The starting design is a 119-residue nanobody aimed at the putative catalytic core domain of a bacterial MazG NTP pyrophosphohydrolase, where it sits against a largely helical, acidic surface. All structures and outcomes here come from computer prediction and have not been checked in the lab.

Target sequence: MKKFDSNYKLLEDMYRDGYFPNFLVDKVKNLVQEVITLLETGERDLENIQRKFDEMTLAINDLEEEFEENDSELETAARESIGETVAYILEWFDIDIDVETAISEREW

Starting nanobody: QVQLQESGGGLVQSGGSLRLSCAASRNILILKEIGWYRQAPGNQRELVASISRRGITNYVDSVKGRFTISRDIAENTVYLQMNSLNPEDTAVYYCKGINTFARPPESYWGKGTQVTVSS

Backbone model:
């Protein structure tokens, strides 16, 4: 059973950028953490993992309105930060899913 | 906007070795693919080797067994180890990365590094 990298800072670029309110980035981080938590249990069935990523991604889609209400937006910098974070998670746990497939339900 | 900078080129005798580096200004995992290309005078730029985000490598037949592409994710650097060099490997070597999270997708090229193999 492998634990995620305790030194990796989830969504670091979004936190560093004042364009993204921290409390909203926290919501995205919590959704990403749910996938990490599943993988830490030893789950390796790719269909189950993809479903969990779909749940995460759809919930992030639902946050788009909150970002807009706070003078922000899930745009290229957010896409890159979320994509980078998910790609790192996939690499860390050796999951044979490309990040573009993992977050394919995104509307951002 | 990802800046790519190659280094490690130079003059080497036939049969020798060189290691090229491609340093990226950002995390290389945002790039769908990073590749090494080369261009000799009078020729078109051609793919030499590539590595995908998942670490899957591809090589053109003329370099298989002699060249190895690798990466260090923590250092945001991609390498090309070139062994058993021959004069036909003489070219400017370029690093290219593709960012599909940008809309529209963006390609980034380094400035190139000269590799010259003497007989």
């Amino acid at each position: 059973m492998k634990k995620f990298d305790s030194n990796y800072k989830l969504l670091e670029d979004m936190y560093r950028d004042g364009y993204f309110p921290n409390f909203l980035v926290d919501k995205v981080k919590n959704l990403v953490q749910e996938v990490i938590t599943l993988l830490e249990t030893g789950e390796r069935d790719l269909e189950n993992i993809q479903r969990k990523f779909d749940e995460m991604t759809l919930a992030i889609n639902d946050l788009e309105e909150e970002f807009e209400e706070n003078d922000s937006e899930l745009e290229t910098a957010a896409r890159e930060s979320i994509g980078e974070t998910v790609a790192y998670i996939l690499e860390w746990f050796d999951i044979d899913i490309d990040v573009e497939t993992a977050i394919s339900e995104r509307e951002w | 906007q990802v800046q790519l900078q190659e280094s490690g080129g130079g003059l080497v005798q036939s049969g020798g070795s060189l290691r090229l580096s491609c340093a990226a200004s950002r995390n290389i995992l945002i790039l769908k693919e990073i590749g090494w290309y080369r261009q000799a005078p009078g020729n078109q730029r051609e793919l030499v080797a590539s590595i995908s985000r998942r670490g899957i490598t591809n090589y053109v037949d003329s370099v298989k067994g002699r060249f190895t592409i690798s990466r260090d994710i923590a250092e945001n650097t991609v390498y090309l180890q070139m062994n058993s060099l021959n004069p036909e490997d003489t070219a400017v070597y370029y690093c290219k990365g593709i960012n599909t999270f940008a809309r529209p997708p963006e390609s980034y090229w380094g400035k190139g590094t000269q590799v010259t193999v003497s007989s």

Numbering runs sequentially along each chain, without an antibody scheme. The binder's CDR1 lies along the target helix running from Glu80 to Ala87, with framework residues Arg71 and Ile73 beside the target's Glu91. CDR2 meets the target around Asp96 and Asp98, and CDR3 reaches its Arg79, Glu80 and Glu100. Each round edits the parent sequence, meaning the best design so far.

## Round 1: Position 27

The binder is changed by N27S in CDR1, where Asn27 rests against the target's Glu84. What follows is a large predicted enhancement of binding, and this variant becomes the parent sequence.

Ser27 touches the same glutamate, so the contacts don't explain the gain. A smaller polar side chain may simply fit better against the helix.

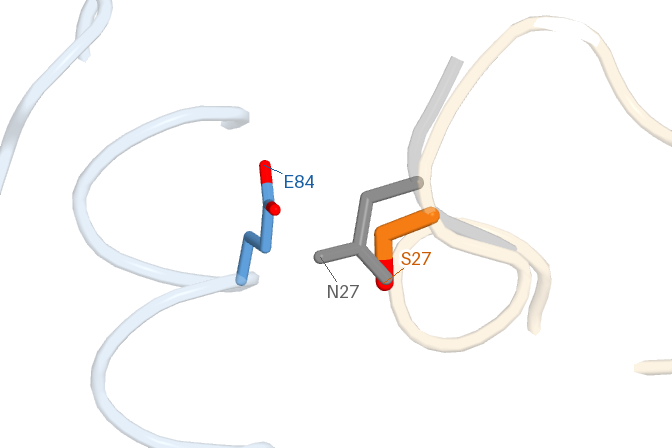
N27S beside the target's Glu84, with the old side chain in gray, the new one in orange and target residues in blue. Dashes in these pictures mark polar contacts in a single prediction; the description keeps to bonds found in a majority of the models.

## Round 2: Positions 27 and 54

S27Y/R54G replaces Ser27, next to the target's Glu84, and CDR2's Arg54, which forms a salt bridge with the target's Asp96 and touches Asp98. The predicted effect on binding is negative, so the parent sequence stays.

Tyr27 spreads across Glu84, Ala87 and Tyr88, while Gly54 makes no lasting contact. The binder's Leu29 shifts from Ala87 and Tyr88 to Glu91, and Arg71 loses its salt bridge there. The ring may displace Leu29, though either edit could be responsible.

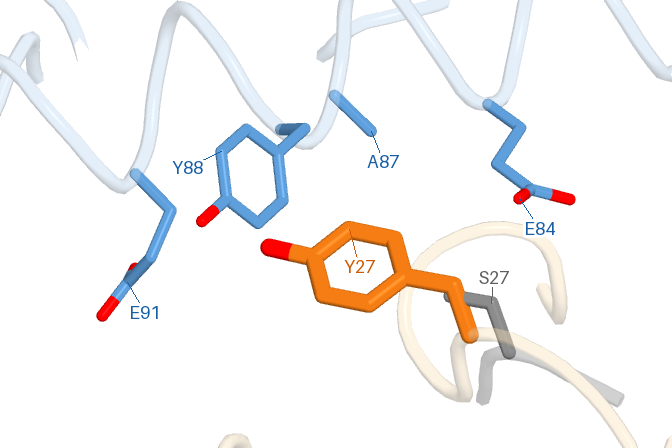
S27Y with the target's Glu84, Ala87, Tyr88 and Glu91.

## Round 3: A branched side chain at 27

S27I puts a hydrophobic residue where serine meets the target's Glu84. The variant's predicted affinity decreases sharply, and the edit is dropped.

Ile27 touches Glu84 and Tyr88, but the binder's Leu29 again leaves Tyr88, and the Arg71 bridge to Glu91 again breaks. Bulk at 27 seems to compete with Leu29 for space.

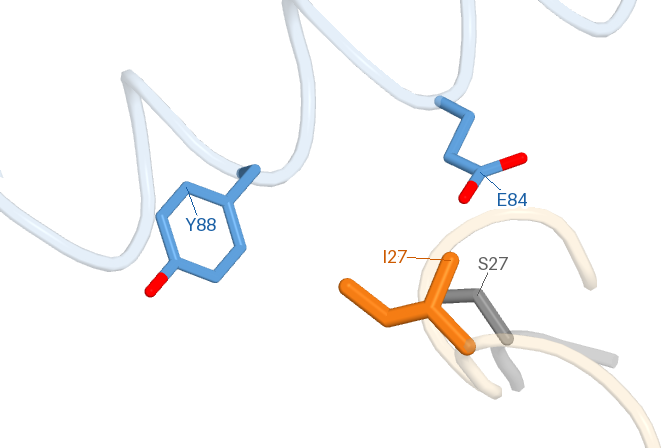
S27I with the target's Glu84 and Tyr88.

## Round 4: Positions 29 and 101

L29V/F101N alters Leu29, which lies on the target's Ala87 and Tyr88, and CDR3's Phe101, which nestles among its Arg79, Glu80, Gly83, Val99 and Glu100. Once both edits are in the sequence, predicted affinity is much lower, and neither is kept.

The nanobody can no longer be placed reliably on the target. Both edits remove hydrophobic surface, a plausible cause, but this round cannot separate them.

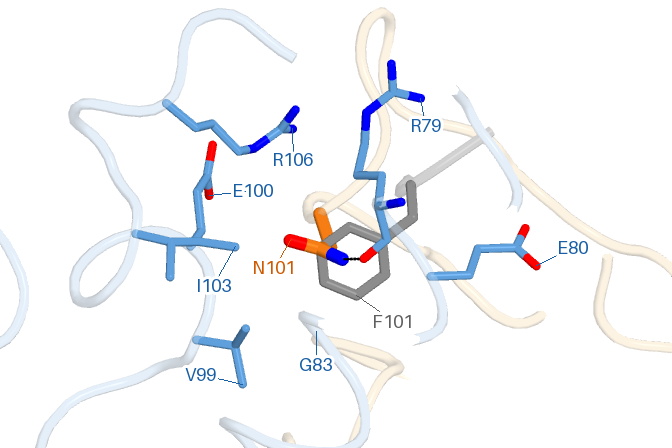
F101N with the target's Arg79, Glu80, Gly83, Val99 and Glu100.

## Round 5: Positions 27 and 107

S27N/S107D restores asparagine beside the target's Glu84 and changes CDR3's Ser107, which has no regular contact with the target. Introduced into the parent sequence, the pair produces a large loss in predicted binding and is set aside.

Asn27 hydrogen bonds to Glu84, and Asp107 stays clear of the target. Undoing round 1 could account for the loss, although extra negative charge near an acidic target may contribute.

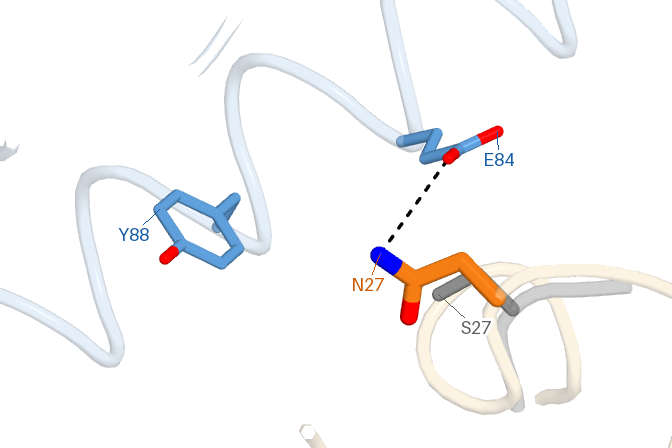
S27N with the target's Glu84 and Tyr88.

## Round 6: A hydroxyl at 101

F101Y adds a hydroxyl to the ring lying between the target's Arg79, Gly83 and Val99. Binding is predicted to be impaired, so phenylalanine stays.

Tyr101 keeps the backbone hydrogen bond to Arg79 but loses touch with Val99 and Glu100. Although the binder's Ser27 gains a hydrogen bond to Glu84, Thr100 loses its bond to Glu100 and Arg53 its bridge to Asp98. The pocket probably accommodates a polar tip poorly.

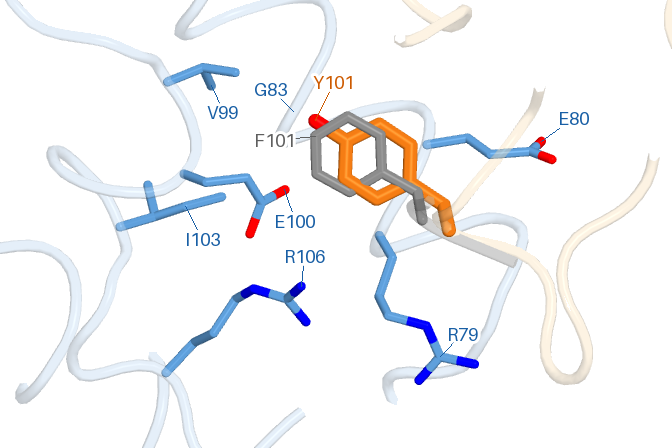
F101Y with the target's Arg79, Gly83, Val99 and Glu100.

## Round 7: Positions 29 and 103

L29W/R103Y replaces Leu29, on the target's Ala87 and Tyr88, and CDR3's Arg103. That arginine leans on the target's Arg79, near the likewise positive Arg106, and hydrogen bonds to the backbone of Trp108. The effect on computed binding is strongly negative, and the parent sequence stands.

Trp29 trades Tyr88 for Glu91, which loses its bridge to the binder's Arg71. Tyr103 falls out of contact. Crowding at 29, lost contacts at 103, or both could be the cause.

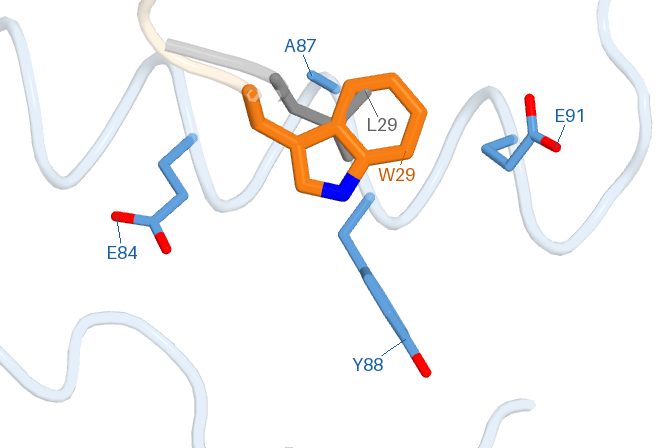
L29W with the target's Glu84, Ala87, Tyr88 and Glu91.

## Round 8: Position 99

N99R offers a positive charge where CDR3's Asn99 hydrogen bonds to the target's Glu80. The variant's modelled affinity falls steeply, and the edit is discarded.

No dependable binding arrangement emerges. Arginine can pair well with glutamate, but it may be too long for a spot that asparagine already reaches.

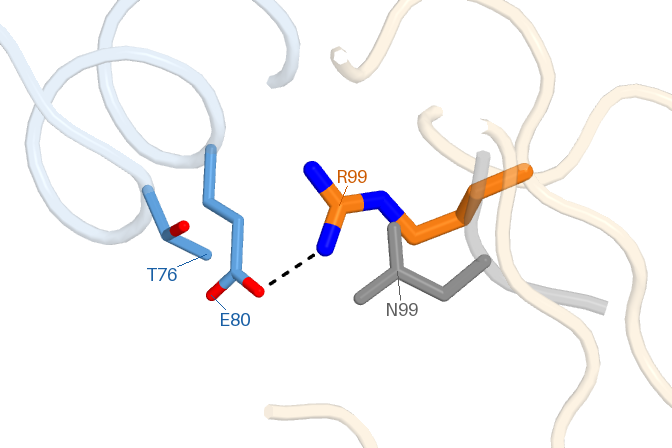
N99R with the target's Thr76 and Glu80.

## Round 9: Position 30

I30Y swaps the CDR1 isoleucine resting on the target's Glu80 for an aromatic residue. With it in place, expected affinity is far lower, so Ile30 stays.

Tyr30 touches both Glu80 and Glu84, and the binder's Arg26 gains a salt bridge to Glu84. These added contacts don't explain the loss, though the ring may be too bulky here.

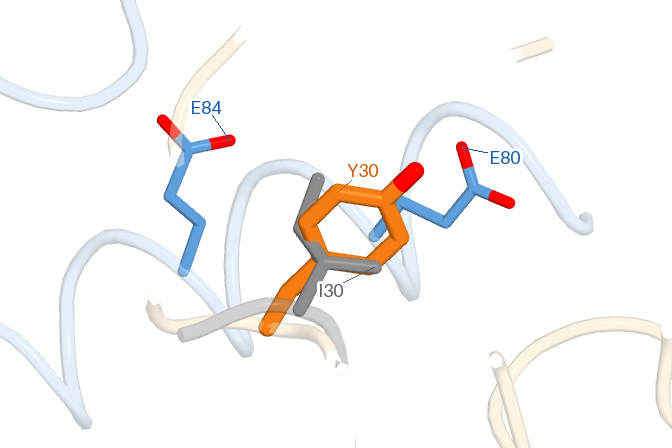
I30Y with the target's Glu80 and Glu84.

## Round 10: Positions 54 and 103

R54E/R103K changes the arginine bridging to the target's Asp96 and the one lying against its Arg79. Together the edits produce no net change in predicted binding, and the parent sequence is retained.

Glu54 gives up the bridge and sits against Asp98 despite their shared negative charge. Lys103 still touches Arg79 but loses the bond to Trp108. Unless opposing effects cancel, neither lost interaction seems essential.

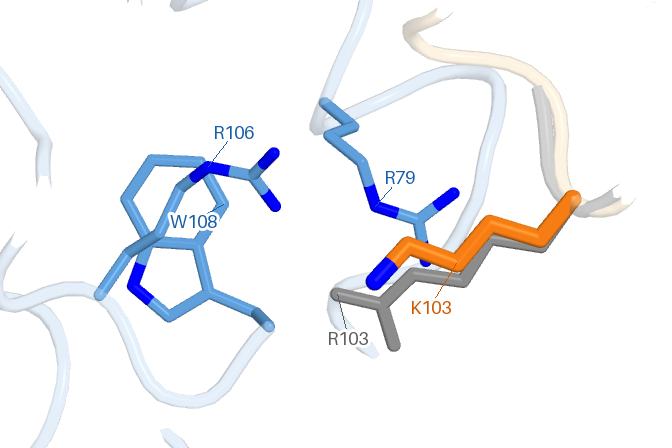
R103K with the target's Arg79, Arg106 and Trp108.

## Round 11: Position 26

The binder is changed by R26N, removing the CDR1 arginine that forms salt bridges with the target's Asp13 and Glu80. Predicted binding weakens, and the edit is not carried forward.

Asn26 has no persistent partner on the target. It likely lacks both the reach and the charge to engage those carboxylates.

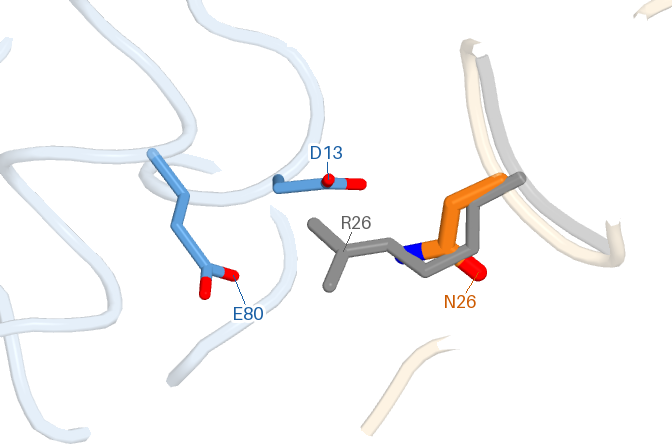
R26N with the target's Asp13 and Glu80.

## Round 12: A polar side chain at 29

L29N replaces the leucine on the target's Ala87 and Tyr88 with a polar residue of similar size. The predicted effect is strongly negative, so leucine stays.

Asn29 keeps Ala87 but loses Tyr88, and the binder's Phe101 moves from Glu80 toward Ile103. An amide is probably a poor cover for this hydrophobic patch.

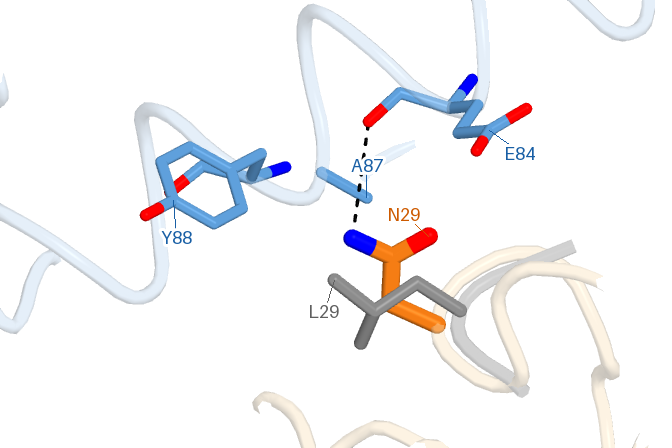
L29N with the target's Glu84, Ala87 and Tyr88.

## Round 13: An amide at 101

F101N now comes alone, replacing the ring between the target's Arg79, Gly83 and Val99. The variant's predicted affinity drops greatly, and it is rejected.

As in round 4, the complex has no trustworthy placement. This edit is enough to cause that, suggesting the ring anchors CDR3 and leaving the effect of L29V unknown.

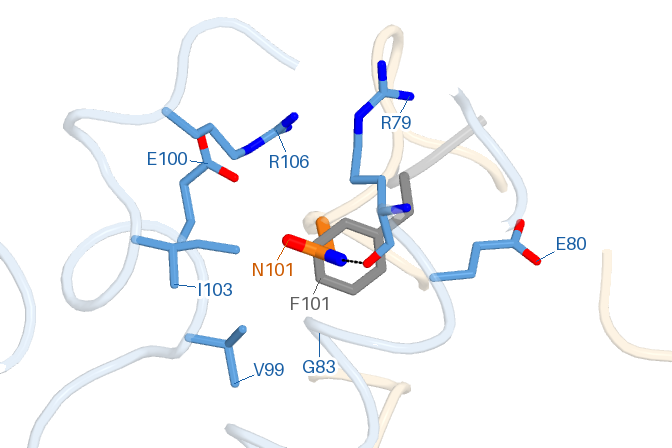
F101N with the target's Arg79, Gly83, Val99 and Ile103.

## Round 14: Positions 30 and 54

I30M/R54I alters Ile30, against the target's Glu80, and Arg54, beside its Asp96 and Asp98. Once both edits are in, computed affinity is much lower, and the parent sequence is unchanged.

The binding position is too uncertain to read contacts from. Methionine may fit poorly at 30, or isoleucine may be unwelcome among the aspartates, but neither is tested alone.

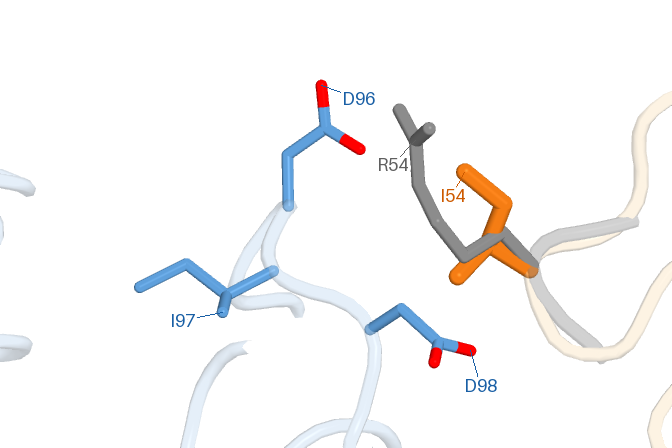
R54I, laid onto the earlier design's pose, with the target's Asp96, Ile97 and Asp98.

## Round 15: Positions 53 and 54

R53N/R54N replaces both CDR2 arginines. Arg53 bridges to the target's Asp98 and Glu100 and touches Val99, while Arg54 bridges to Asp96. The pair produces a gain in predicted binding and is carried into the new parent sequence.

The salt bridges disappear, yet Asn53 still touches Val99 and Asn54 touches Asp98. In CDR1, Ser27 gains a hydrogen bond to the target's Glu84, which Leu29 now also reaches. Shorter side chains may let the nanobody settle more closely, though neither edit can be credited alone.

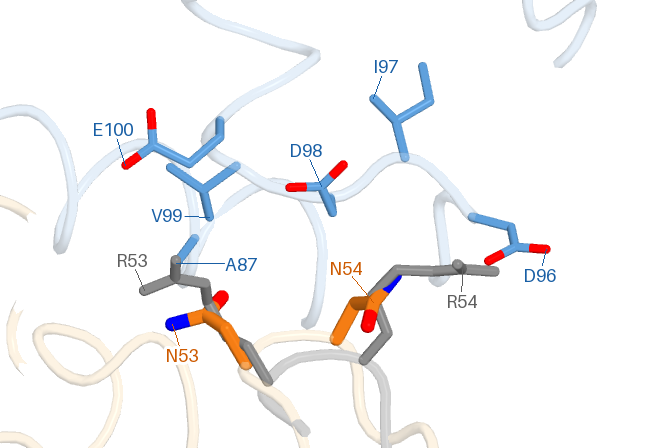
R53N/R54N with the target's Asp96, Asp98, Val99 and Glu100.

## Round 16: Positions 101 and 103

The binder is changed by F101K/R103D, replacing the ring near the target's Gly83 and Val99 and the arginine against its Arg79. A severe impairment of binding is predicted, and both edits are dropped.

No convincing docked structure results. Aspartate might seem to suit the target's Arg79 and Arg106, but losing the ring probably hides any such benefit, given round 13.

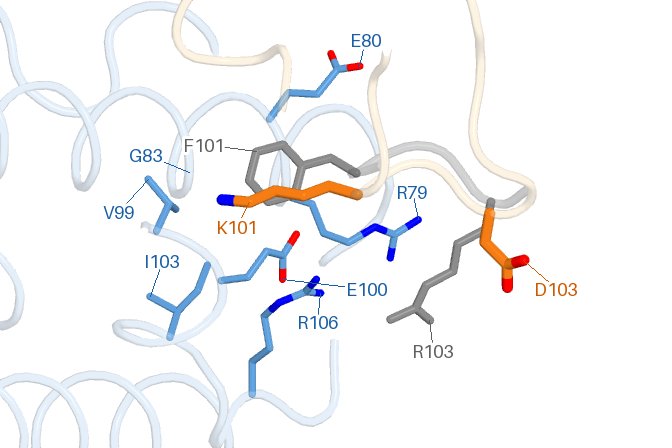
F101K/R103D, laid onto the earlier design's pose, with the target's Arg79, Gly83, Val99 and Arg106.

## Round 17: Positions 27 and 30

S27N/I30L changes Ser27, hydrogen bonded to the target's Glu84, and Ile30, which now touches both Glu80 and Glu84. The effect on predicted binding is strongly negative, so the parent sequence holds.

Asn27 keeps the hydrogen bond, but Leu30 touches only Glu80, and Leu29 also loses Glu84. Asparagine at 27 is a likely contributor given round 1, while leucine's share is unresolved.

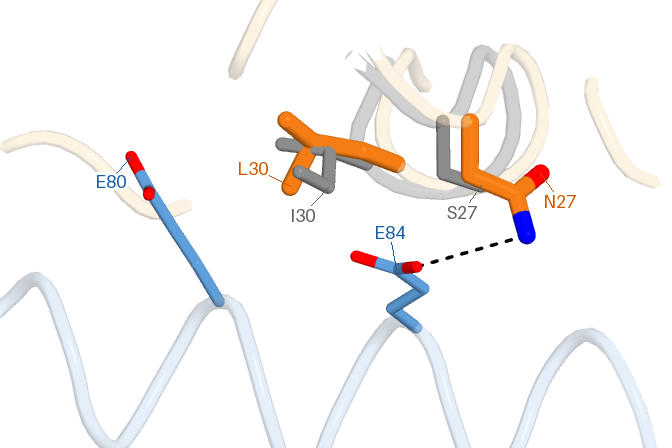
S27N/I30L with the target's Glu80 and Glu84.

## What the target wants

The best design overall is N27S/R53N/R54N, from round 15. It has a confidently modelled interface and is predicted to bind far better than the starting nanobody.

Final sequence: QVQLQESGGGLVQSGGSLRLSCAASRSILILKEIGWYRQAPGNQRELVASISNNGITNYVDSVKGRFTISRDIAENTVYLQMNSLNPEDTAVYYCKGINTFARPPESYWGKGTQVTVSS

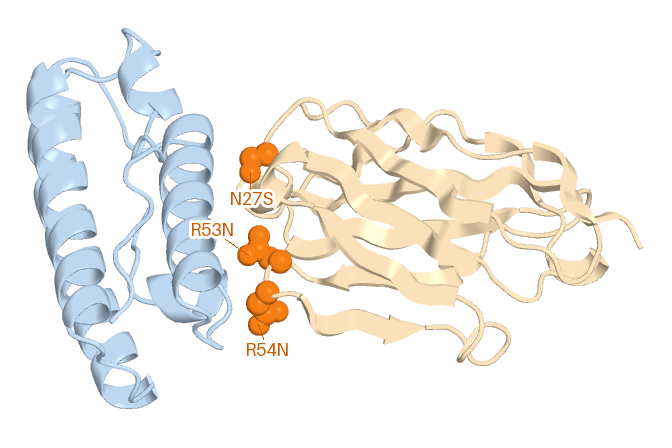
The final complex, with the target in pale blue, the binder in pale orange and side chains that differ from the start as orange spheres.

The predictions favor a close fit along the target's helix. In CDR1, that means Arg26 reaching the target's Asp13 and Glu80, a small serine at 27 beside Glu84, hydrophobic Leu29 over Ala87 and Tyr88, and compact Ile30 against Glu80 and Glu84. In CDR3, they favor a plain phenylalanine ring at 101 near the target's Gly83 and Val99, with a short hydrogen bonding residue, Asn99, at Glu80. The framework's Arg71 bridge to Glu91 is never edited directly, but it breaks in several poorer variants.

Although the target is acidic, more salt bridges do not ensure better predicted binding. Neutral asparagines at 53 and 54 together outdo the arginines, and an extra bridge from the binder's Arg26 to the target's Glu84 appears only in variants that fare worse. The predictions argue against bulk at 27, 30 and 99, polar replacements at 29 and 101, and removing the arginine at 26.